The target is a DUF2799 domain-containing protein from Marinobacter, and the sequence used here may be a single domain of it.

Target sequence: MQKANTCSKKTLLHRITQAALVGLLCAGFYGCATLSEGECKTADWHEIGRKDGSKGYTRARLHKHYEACSEYNVKPQDDPYYAGRKAGLQQYCTPRKGFDEGREGNRYRSVCPAELEQEFLAAFSKGEMIHEIDMDIDAVERDISRKEQLLSDDDTSSKERLELHGELRGLYDKLRELNRDLFRLERLYLLDL

The binder is a nanobody, numbered sequentially along its chain, as is the target, rather than by an antibody scheme.

Starting nanobody: QVQLQESGGGLVQAGGSLRLSCAASGIIGEIIYMAWYRQTPGKQRERIAIINIDGDTDYVDSVKGRFTISRDDAKNTMYLQMNSLIPEDTAVYYCNLGLKSGRIYTRFWGRGTQVTVSS

Predicted structure:
Amino acid sequence: MQKANTCSKKTLLHRITQAALVGLLCAGFYGCATLSEGECKTADWHEIGRKDGSKGYTRARLHKHYEACSEYNVKPQDDPYYAGRKAGLQQYCTPRKGFDEGREGNRYRSVCPAELEQEFLAAFSKGEMIHEIDMDIDAVERDISRKEQLLSDDDTSSKERLELHGELRGLYDKLRELNRDLFRLERLYLLDL
Amino acid sequence: QVQLQESGGGLVQAGGSLRLSCAASGIIGEIIYMAWYRQTPGKQRERIAIINIDGDTDYVDSVKGRFTISRDDAKNTMYLQMNSLIPEDTAVYYCNLGLKSGRIYTRFWGRGTQVTVSS
């Protein structure tokens, strides 16, 4: 399985067919461009900054835009970009975004202004707690799926079937417990947002 | 127990430079950022510079281009290079460290170091 074509537009990658050639030519040292040629040439740097800030990108994101646009002889405008980014961070650094980011398992890159950070991180920590429950549920569901598949295999012995049924009972109980915990915590934390 | 110790403060004439240091000890967990705050009498502490674990930095507008935050991971030490100082930079400067232990985010503070910029 290859990553979809998120990086395929940069330089040599846009000329490559499917996975075998991608493996050979991606070792050719090309990263994903943050902006296309058209985006560089028609850039509104304040708006690019706003979009980046609203996604919680650090200031280092602008350096990647310099790299992406250097091929087209376009130089980003720092002051508009950073002004836009500051505005975008006001949209990102909210308790709701903090909760969503923590639940998705994303890292906090310390981008929020000091006056917004405390409430953002309080929600982020709650989201992280839910993320761990989400991960536990996924793991239990995968284990259930695997064991149910073994029960449908004609080669599975009667002794193994008995063991699998006992194990599945425990897993179904664990899944029920995890889903109860998830429901309770979601109600508790989302009501405060 | 986490301890932060600032050094390098003092008296300097306008236009001059100072380099602040913050040595961290007793770290248990993941450092997610280190930052410098400053406080003038009667005002709240203001975060003026921050560096995250990936080395990305951010500054308030009043110090951009004049102040540079950096870190030395081998020594668990953070620095603030302060150039082109003006009297408005006079403040107590505090080292701040953000630490993650599991899901718990904790902030630690140094005792502060005085910086005085004379005209």
């Amino acid at each position: 399985m290859q990553k979809a074509n998120t990086c395929s537009k940069k330089t040599l990658l846009h000329r490559i067919t499917q996975a075998a050639l991608v493996g050979l030519l991606c070792a050719g040292f090309y990263g994903c461009a943050t902006l296309s040629e058209g985006e560089c040439k028609t850039a509104d740097w304040h708006e690019i900054g706003r979009k980046d800030g609203s996604k919680g990108y650090t200031r280092a994101r602008l350096h990647k835009h310099y790299e992406a646009c250097s091929e087209y002889n376009v130089k980003p405008q720092d002051d508009p970009y950073y002004a836009g980014r500051k505005a975008g961070l006001q949209q990102y650094c909210t308790p709701r975004k903090g909760f969503d980011e923590g639940r998705e398992g994303n890292r906090y890159r310390s981008v929020c202004p000091a006056e917004l950070e405390q409430e953002f991180l309080a929600a982020f920590s709650k989201g992280e707690m839910i993320h761990e429950i989400d991960m536990d549920i996924d793991a239990v569901e995968r284990d259930i799926s695997r064991k149910e598949q073994l029960l449908s295999d004609d080669d599975t012995s009667s002794k193994e079937r008995l063991e699998l049924h006992g194990e599945l009972r425990g897993l179904y109980d664990k899944l029920r417990e995890l889903n109860r915990d998830l429901f309770r915590l979601e109600r508790l934390y989302l009501l405060d947002l | 127990q986490v301890q932060l110790q600032e050094s390098g403060g003092g008296l300097v004439q306008a236009g001059g430079s100072l380099r602040l240091s913050c040595a961290a000890s007793g770290i248990i967990g993941e450092i997610i950022y280190m930052a410098w705050y400053r406080q003038t009498p009667g005002k709240q502490r203001e975060r003026i510079a921050i560096i995250n674990i990936d080395g990305d930095t951010d500054y308030v507008d009043s110090v951009k281009g004049r102040f540079t935050i950096s870190r030395d991971d081998a020594k668990n030490t953070m620095y603030l290079q302060m150039n082109s100082l003006i009297p408005e930079d006079t403040a107590v400067y505090y080292c701040n460290l953000g630490l993650k232990s599991g899901r718990i985010y904790t902030r630690f503070w140094g005792r502060g170091t005085q910086v005085t910029v004379s005209s």

The site on the target combines a helical stretch from A114 to E132, the loop from R107 to P113 that precedes it, and a patch formed by T58, R59 and R85. The helical stretch mixes nonpolar residues (L121, F124, M129) with glutamates (E117, E128, E132). In the starting model, the nanobody's CDR3 lies against this stretch, while CDR1 and CDR2 meet the loop and CDR2 also reaches the patch.

All structures and outcomes here are computed, not measured, with effects on binding inferred from the modelled interfaces. Each trial is compared with the baseline, the best design up to that point.

## Trial 1: Y105F

The substitution Y105F in CDR3 is predicted to diminish binding greatly. The tyrosine rests against the target's L121, F124, S125 and E128 and hydrogen-bonds to E128. Phenylalanine keeps the ring but lacks the hydroxyl, and the variant cannot be placed reliably on the target. The starting design may depend on that hydrogen bond to fix its position.

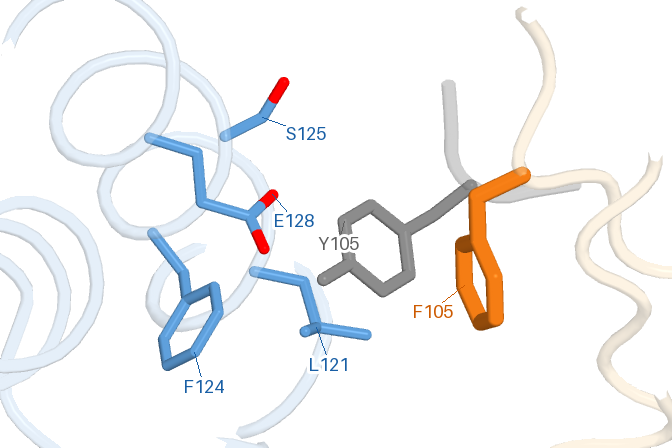
Y105F, overlaid on the earlier design's pose beside target L121, F124, S125 and E128, with the old side chain gray, the new one orange and target residues blue. Throughout, dashed lines are the polar contacts of just the one model drawn; the text follows the consensus of the predictions, so the two can differ.

## Trial 2: D56Y

With D56Y in CDR2, computed binding goes down. The aspartate sits against the target's T58 and forms a hydrogen bond with it, whereas the tyrosine variant yields no trustworthy model of the complex. A bulky ring may fit poorly where a short polar group meets the threonine.

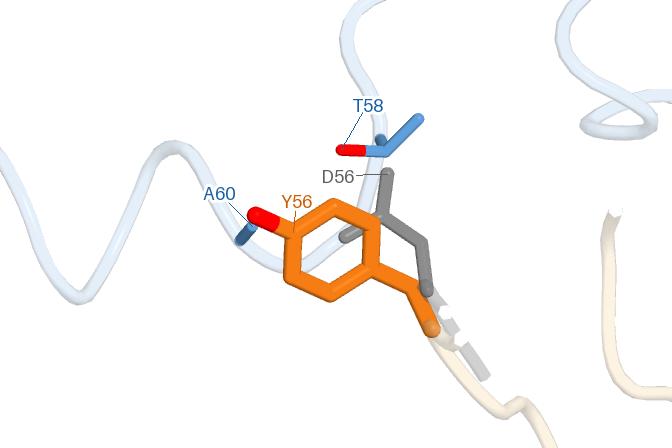
D56Y near target T58 and A60.

## Trial 3: R103Y

R103Y, in CDR3, outperforms the starting design in silico. The arginine lies along the target's E128, M129 and E132, forming a salt bridge with E132, while its backbone hydrogen-bonds to S125. Tyrosine keeps the backbone bond and the packing against E128 and M129 but gives up E132. A flat ring may suit the methionine surface, though the contacts alone do not account for the gain. R103Y is carried forward.

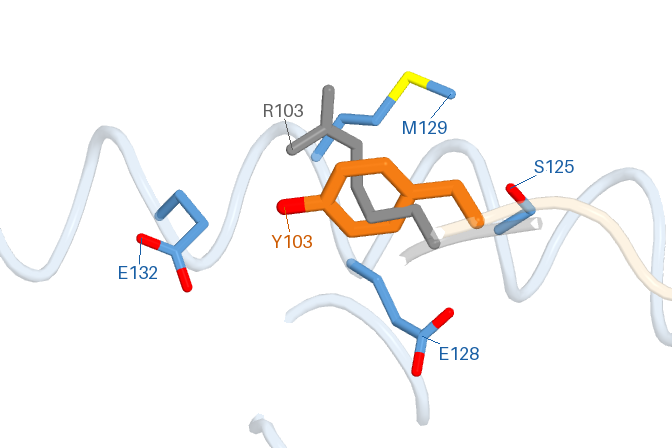
R103Y beside target S125, E128, M129 and E132.

## Trial 4: R107Y

Predicted affinity rises when the binder's R107, in CDR3, becomes tyrosine. The arginine only grazes the target's E117, while the new ring settles against L121. Elsewhere, binder Y103 now leans on target E132, and binder D56 loses its hydrogen bond to T58. Covering a nonpolar leucine is plausibly worth more than holding a positive charge loosely near a glutamate. R107Y joins R103Y in the baseline.

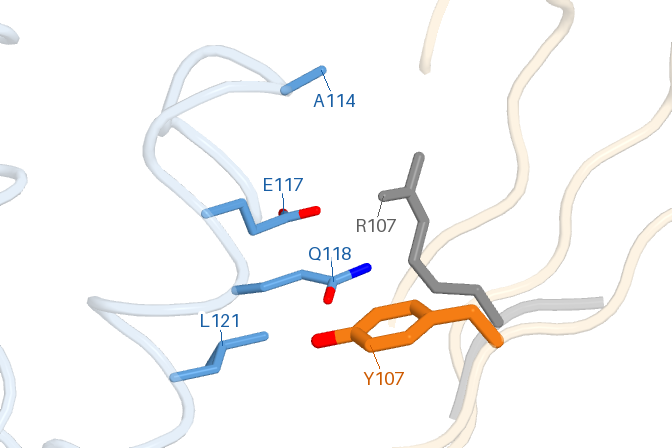
Binder substitution R107Y near target A114, E117, Q118 and L121.

## Trial 5: D58R

Reversing a CDR2 charge with D58R is expected to hurt. The aspartate packs against the target's R59 and forms salt bridges with R59 and R85. Arginine still touches R59, reaches V111 and hydrogen-bonds to the backbone of target S110, V111 and C112, but the salt bridges vanish, as does the contact between binder Y33 and S110. The new bonds apparently cannot offset the cost of bringing a positive charge into a positive patch.

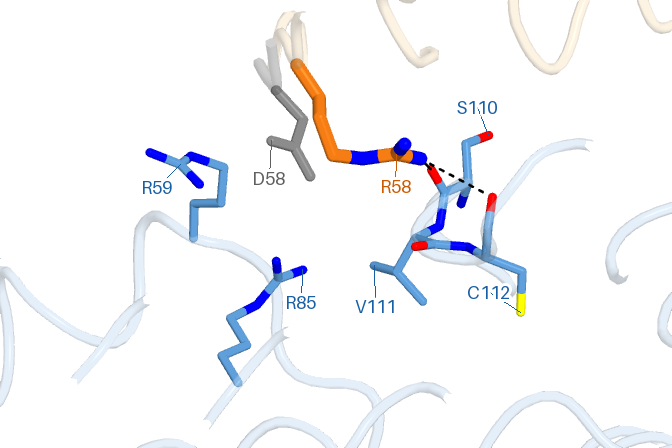
D58R among target R59, R85, S110, V111 and C112.

## Trial 6: Y105F

Made on the baseline carrying R103Y and R107Y, Y105F underperforms by a wide margin in silico. Here the tyrosine contacts the target's L121 and S125 and hydrogen-bonds to E128. Phenylalanine stays on L121 and touches F124, but loses S125 and the bond to E128. Nonpolar contact by the ring seems insufficient to replace the polar anchor in this design.

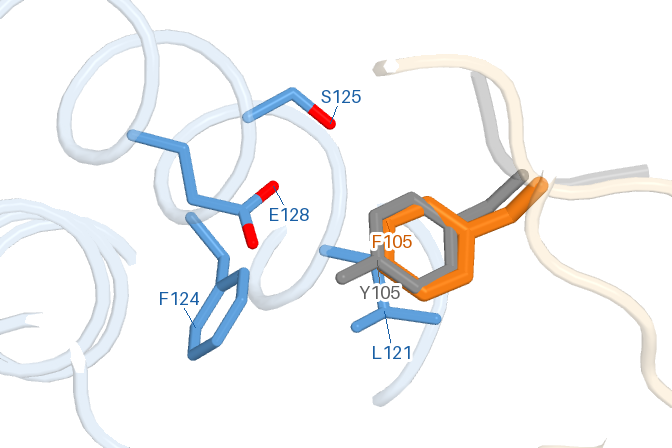
Y105F beside target L121, F124, S125 and E128.

## Trial 7: I32R

Computed binding drops sharply with I32R in CDR1. The isoleucine hydrogen-bonds to the target's S110 through its backbone, which arginine could in principle also do, yet no dependable pose emerges for the variant. The side chain is the likelier problem, since it puts a long, positive group near a target loop that already carries R107 and R109.

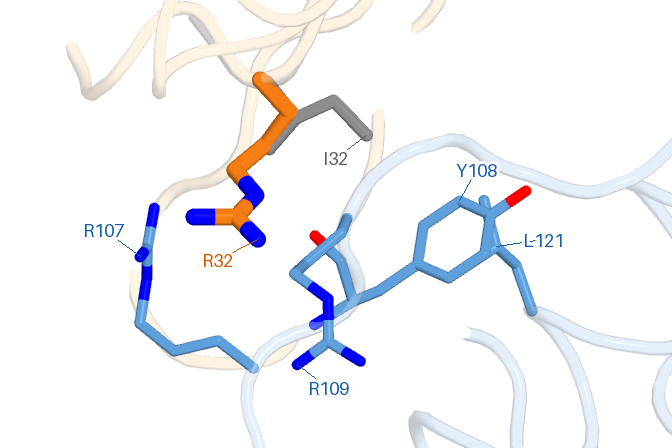
I32R, overlaid on the earlier design's pose near target R107, Y108, R109 and L121.

## Trial 8: Y105G

Y105G is predicted to diminish binding severely. Glycine removes the ring that covers the target's L121 and S125 along with the hydroxyl that bonds to E128, and the modelled complex becomes uncertain. The loss of packing, perhaps compounded by a more flexible CDR3, is a reasonable explanation.

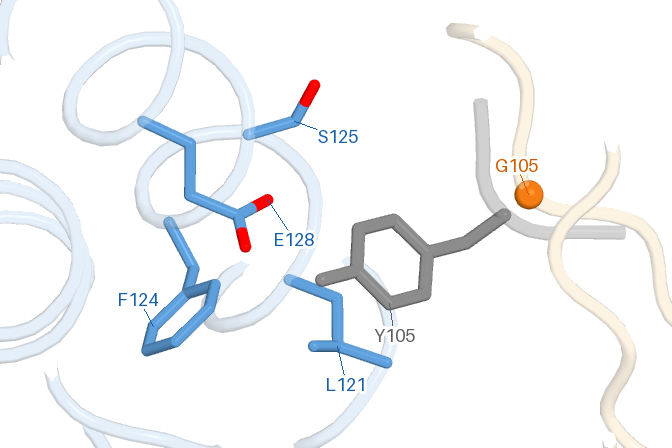
Y105G, overlaid on the earlier design's pose beside target L121, F124, S125 and E128.

## Trial 9: K100N

Predicted affinity falls steeply with K100N in CDR3. The lysine forms a salt bridge with the target's E128, while the shorter, neutral asparagine makes no lasting contact with the target. Polarity alone appears inadequate here, and the position probably needs the reach and charge to pair with the glutamate.

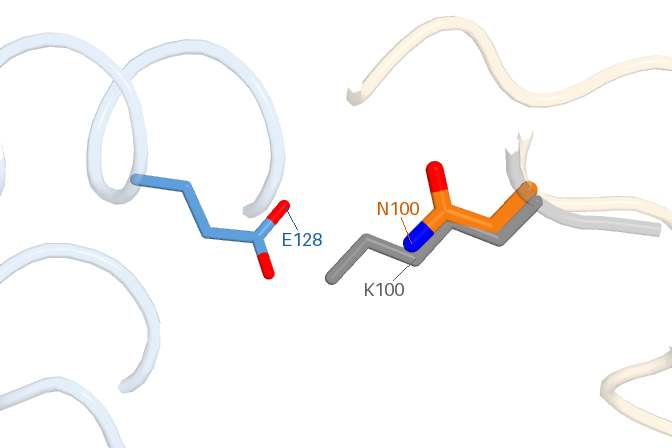
K100N near target E128.

## Trial 10: Y103I

The substitution Y103I underperforms the baseline in silico. In the baseline, the tyrosine spans the target's E128, M129 and E132 and hydrogen-bonds to E132. Isoleucine preserves the backbone bond to S125 and the packing against E128 and M129, but no longer reaches E132. A short, branched, nonpolar side chain may cover this partly charged surface less well than a long one with a polar tip.

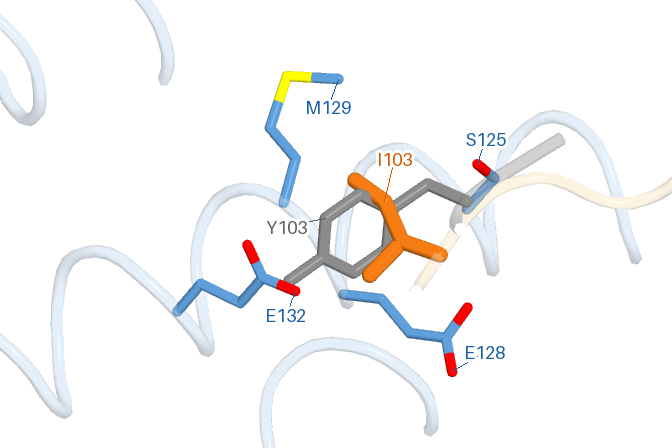
Y103I beside target S125, E128, M129 and E132.

## Trial 11: Y33T

Y33T in CDR1 leaves computed binding about where it was. Tyrosine and threonine each rest against the target's S110, so this modest contact does not seem to require a large ring. The baseline keeps Y33.

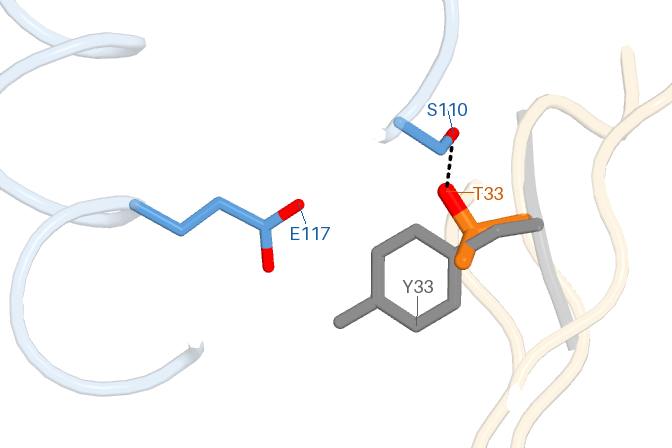
Y33T near target S110 and E117.

## Trial 12: G98L

G98L, in CDR3, is predicted to boost binding greatly. Glycine has no stable contact with the target, whereas leucine packs against L121, probably filling unused space with a well-matched nonpolar group.

The surrounding interface also shifts. Binder Y33 gains contact with target E117, and binder Y107 forms a hydrogen bond to the same glutamate. Meanwhile, the binder loses the I32 backbone bond to S110, the D58 salt bridge to R85 and the packing of Y103 against E132. A better fit around L121 and E117 seems to outweigh these losses, and G98L enters the baseline.

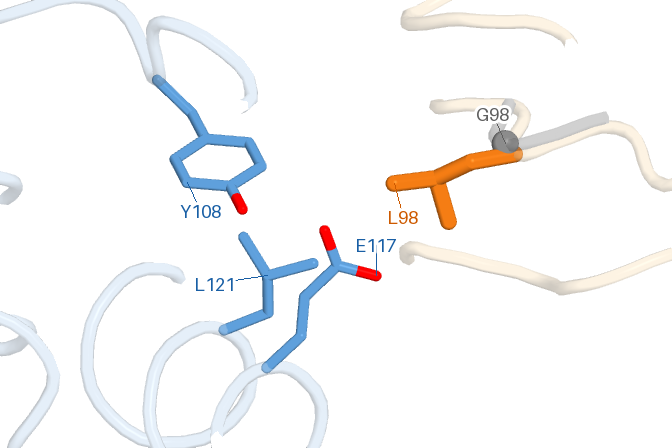
G98L near target Y108, E117 and L121.

## Trial 13: Y103R

Restoring the original arginine with Y103R makes little difference to predicted affinity. The backbone bond to the target's S125 and the packing against E128 and M129 persist, while the tyrosine's hydrogen bond to E132 gives way to a salt bridge and added packing. With L98 present, either long, polar-tipped side chain appears to serve, so the advantage seen in trial 3 depends on context. Y103 stays.

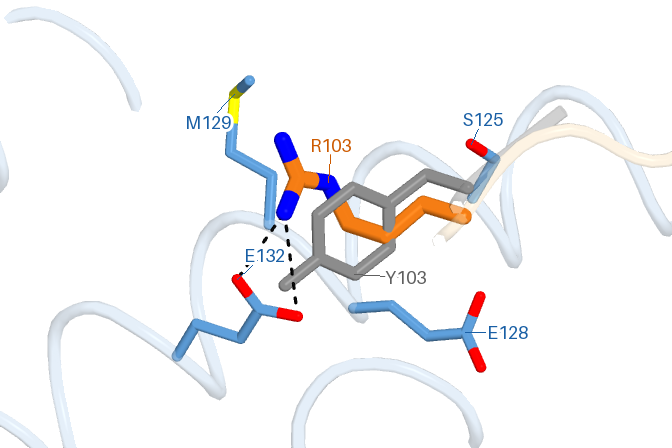
Y103R beside target S125, E128, M129 and E132.

## Trial 14: I50E

I50E in CDR2 is expected to hurt binding. Isoleucine and glutamate alike only brush the target's S110, although in the variant binder Y107 loses contact with target Q118. The direct contacts explain little. An unpartnered charge in place of a nonpolar side chain may unsettle the binding face.

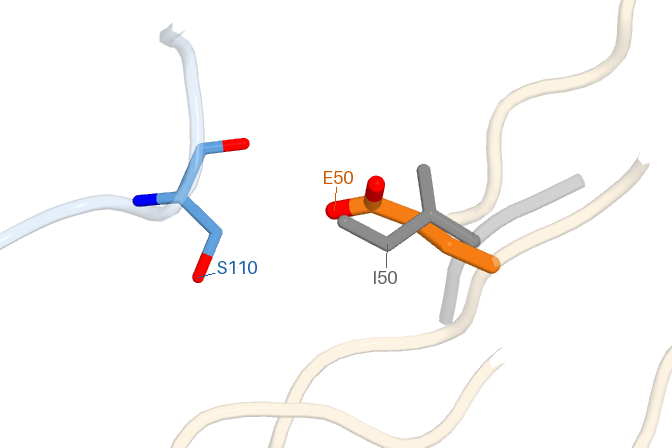
I50E near target S110.

## Trial 15: Y105F

On the baseline that includes G98L, Y105F performs about as well as its parent in silico. Phenylalanine keeps the tyrosine's packing against the target's L121 and F124 but loses S125 and E128, including the hydrogen bond. Binder I32 gains a contact with target Y108.

The same substitution carries a heavy predicted cost in trials 1 and 6. The packing supplied by L98 may now hold CDR3 firmly enough to make the hydroxyl dispensable. With no gain from the change, Y105 is retained.

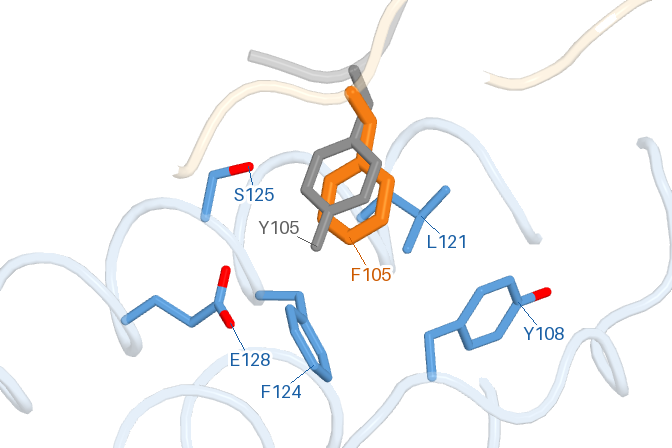
Y105F near target Y108, L121, F124, S125 and E128.

## Trial 16: I32V

Computed binding is essentially unchanged by I32V. Isoleucine and valine both make only glancing contact with the target's Y108 and S110. Together with trial 7, this suggests that the position tolerates a slightly smaller nonpolar residue more readily than a long, charged one. The baseline keeps I32.

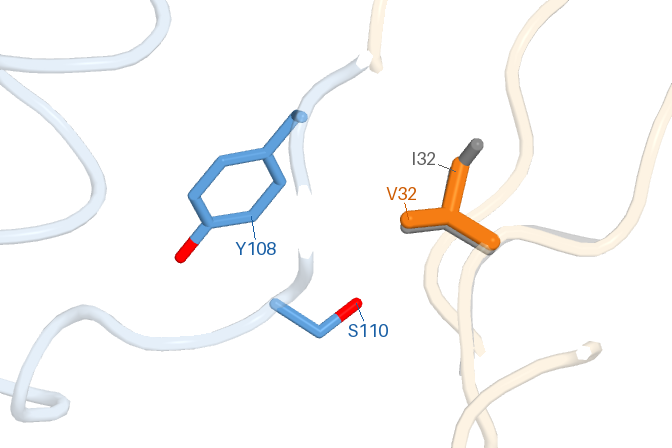
I32V near target Y108 and S110.

## Trial 17: D58Y

Predicted affinity holds roughly steady with D58Y. In this baseline, the aspartate packs against the target's R59 and forms a salt bridge with it, having already lost R85. Tyrosine keeps the packing without the charge pairing. A neutral ring can lie favorably against arginine, which may explain why it is tolerated where the positive side chain of trial 5 is not, although the baselines differ. D58 is retained.

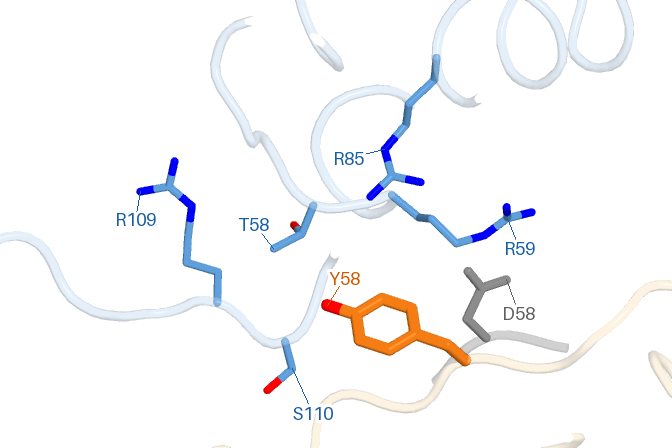
D58Y among target T58, R59, R85, R109 and S110.

## What the predictions favor

The best design overall carries G98L, R103Y and R107Y, all in CDR3. Its interface is modelled with confidence, and its predicted binding is far better than that of the starting nanobody.

Final nanobody: QVQLQESGGGLVQAGGSLRLSCAASGIIGEIIYMAWYRQTPGKQRERIAIINIDGDTDYVDSVKGRFTISRDDAKNTMYLQMNSLIPEDTAVYYCNLLLKSGYIYTYFWGRGTQVTVSS

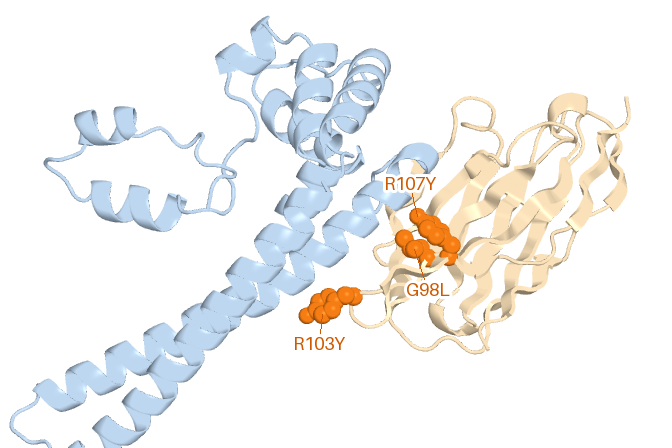
The final complex, with the target pale blue, the binder pale orange and the side chains that differ from the start shown as orange spheres.

The predictions favor a CDR3 that covers the target's L121 and F124 and supplies partners for the surrounding glutamates. On the binder, that means a nonpolar leucine at 98 against L121, lysine at 100 to pair with E128, and tyrosine at 107, which in the final model touches E117 and Q118 and hydrogen-bonds to E117. Position 105 needs an aromatic ring, with tyrosine the safer choice because phenylalanine matches it only in the design containing L98. Position 103 suits a long, polar-tipped residue, tyrosine or arginine, lying across target E128 and M129.

Outside CDR3, the models accept aspartate or tyrosine at binder position 58, isoleucine or valine at 32 and, in the one design tested, threonine at 33. Binder E30 and R47 form salt bridges with target R107 and E117, respectively, but their importance is untested.

The changes to avoid, on these predictions, are arginine at binder positions 32 or 58 near the target's own arginines, glutamate at 50, a bulky ring at 56, and side chains at 100, 103 or 105 that are too short to engage the target's helical face fully.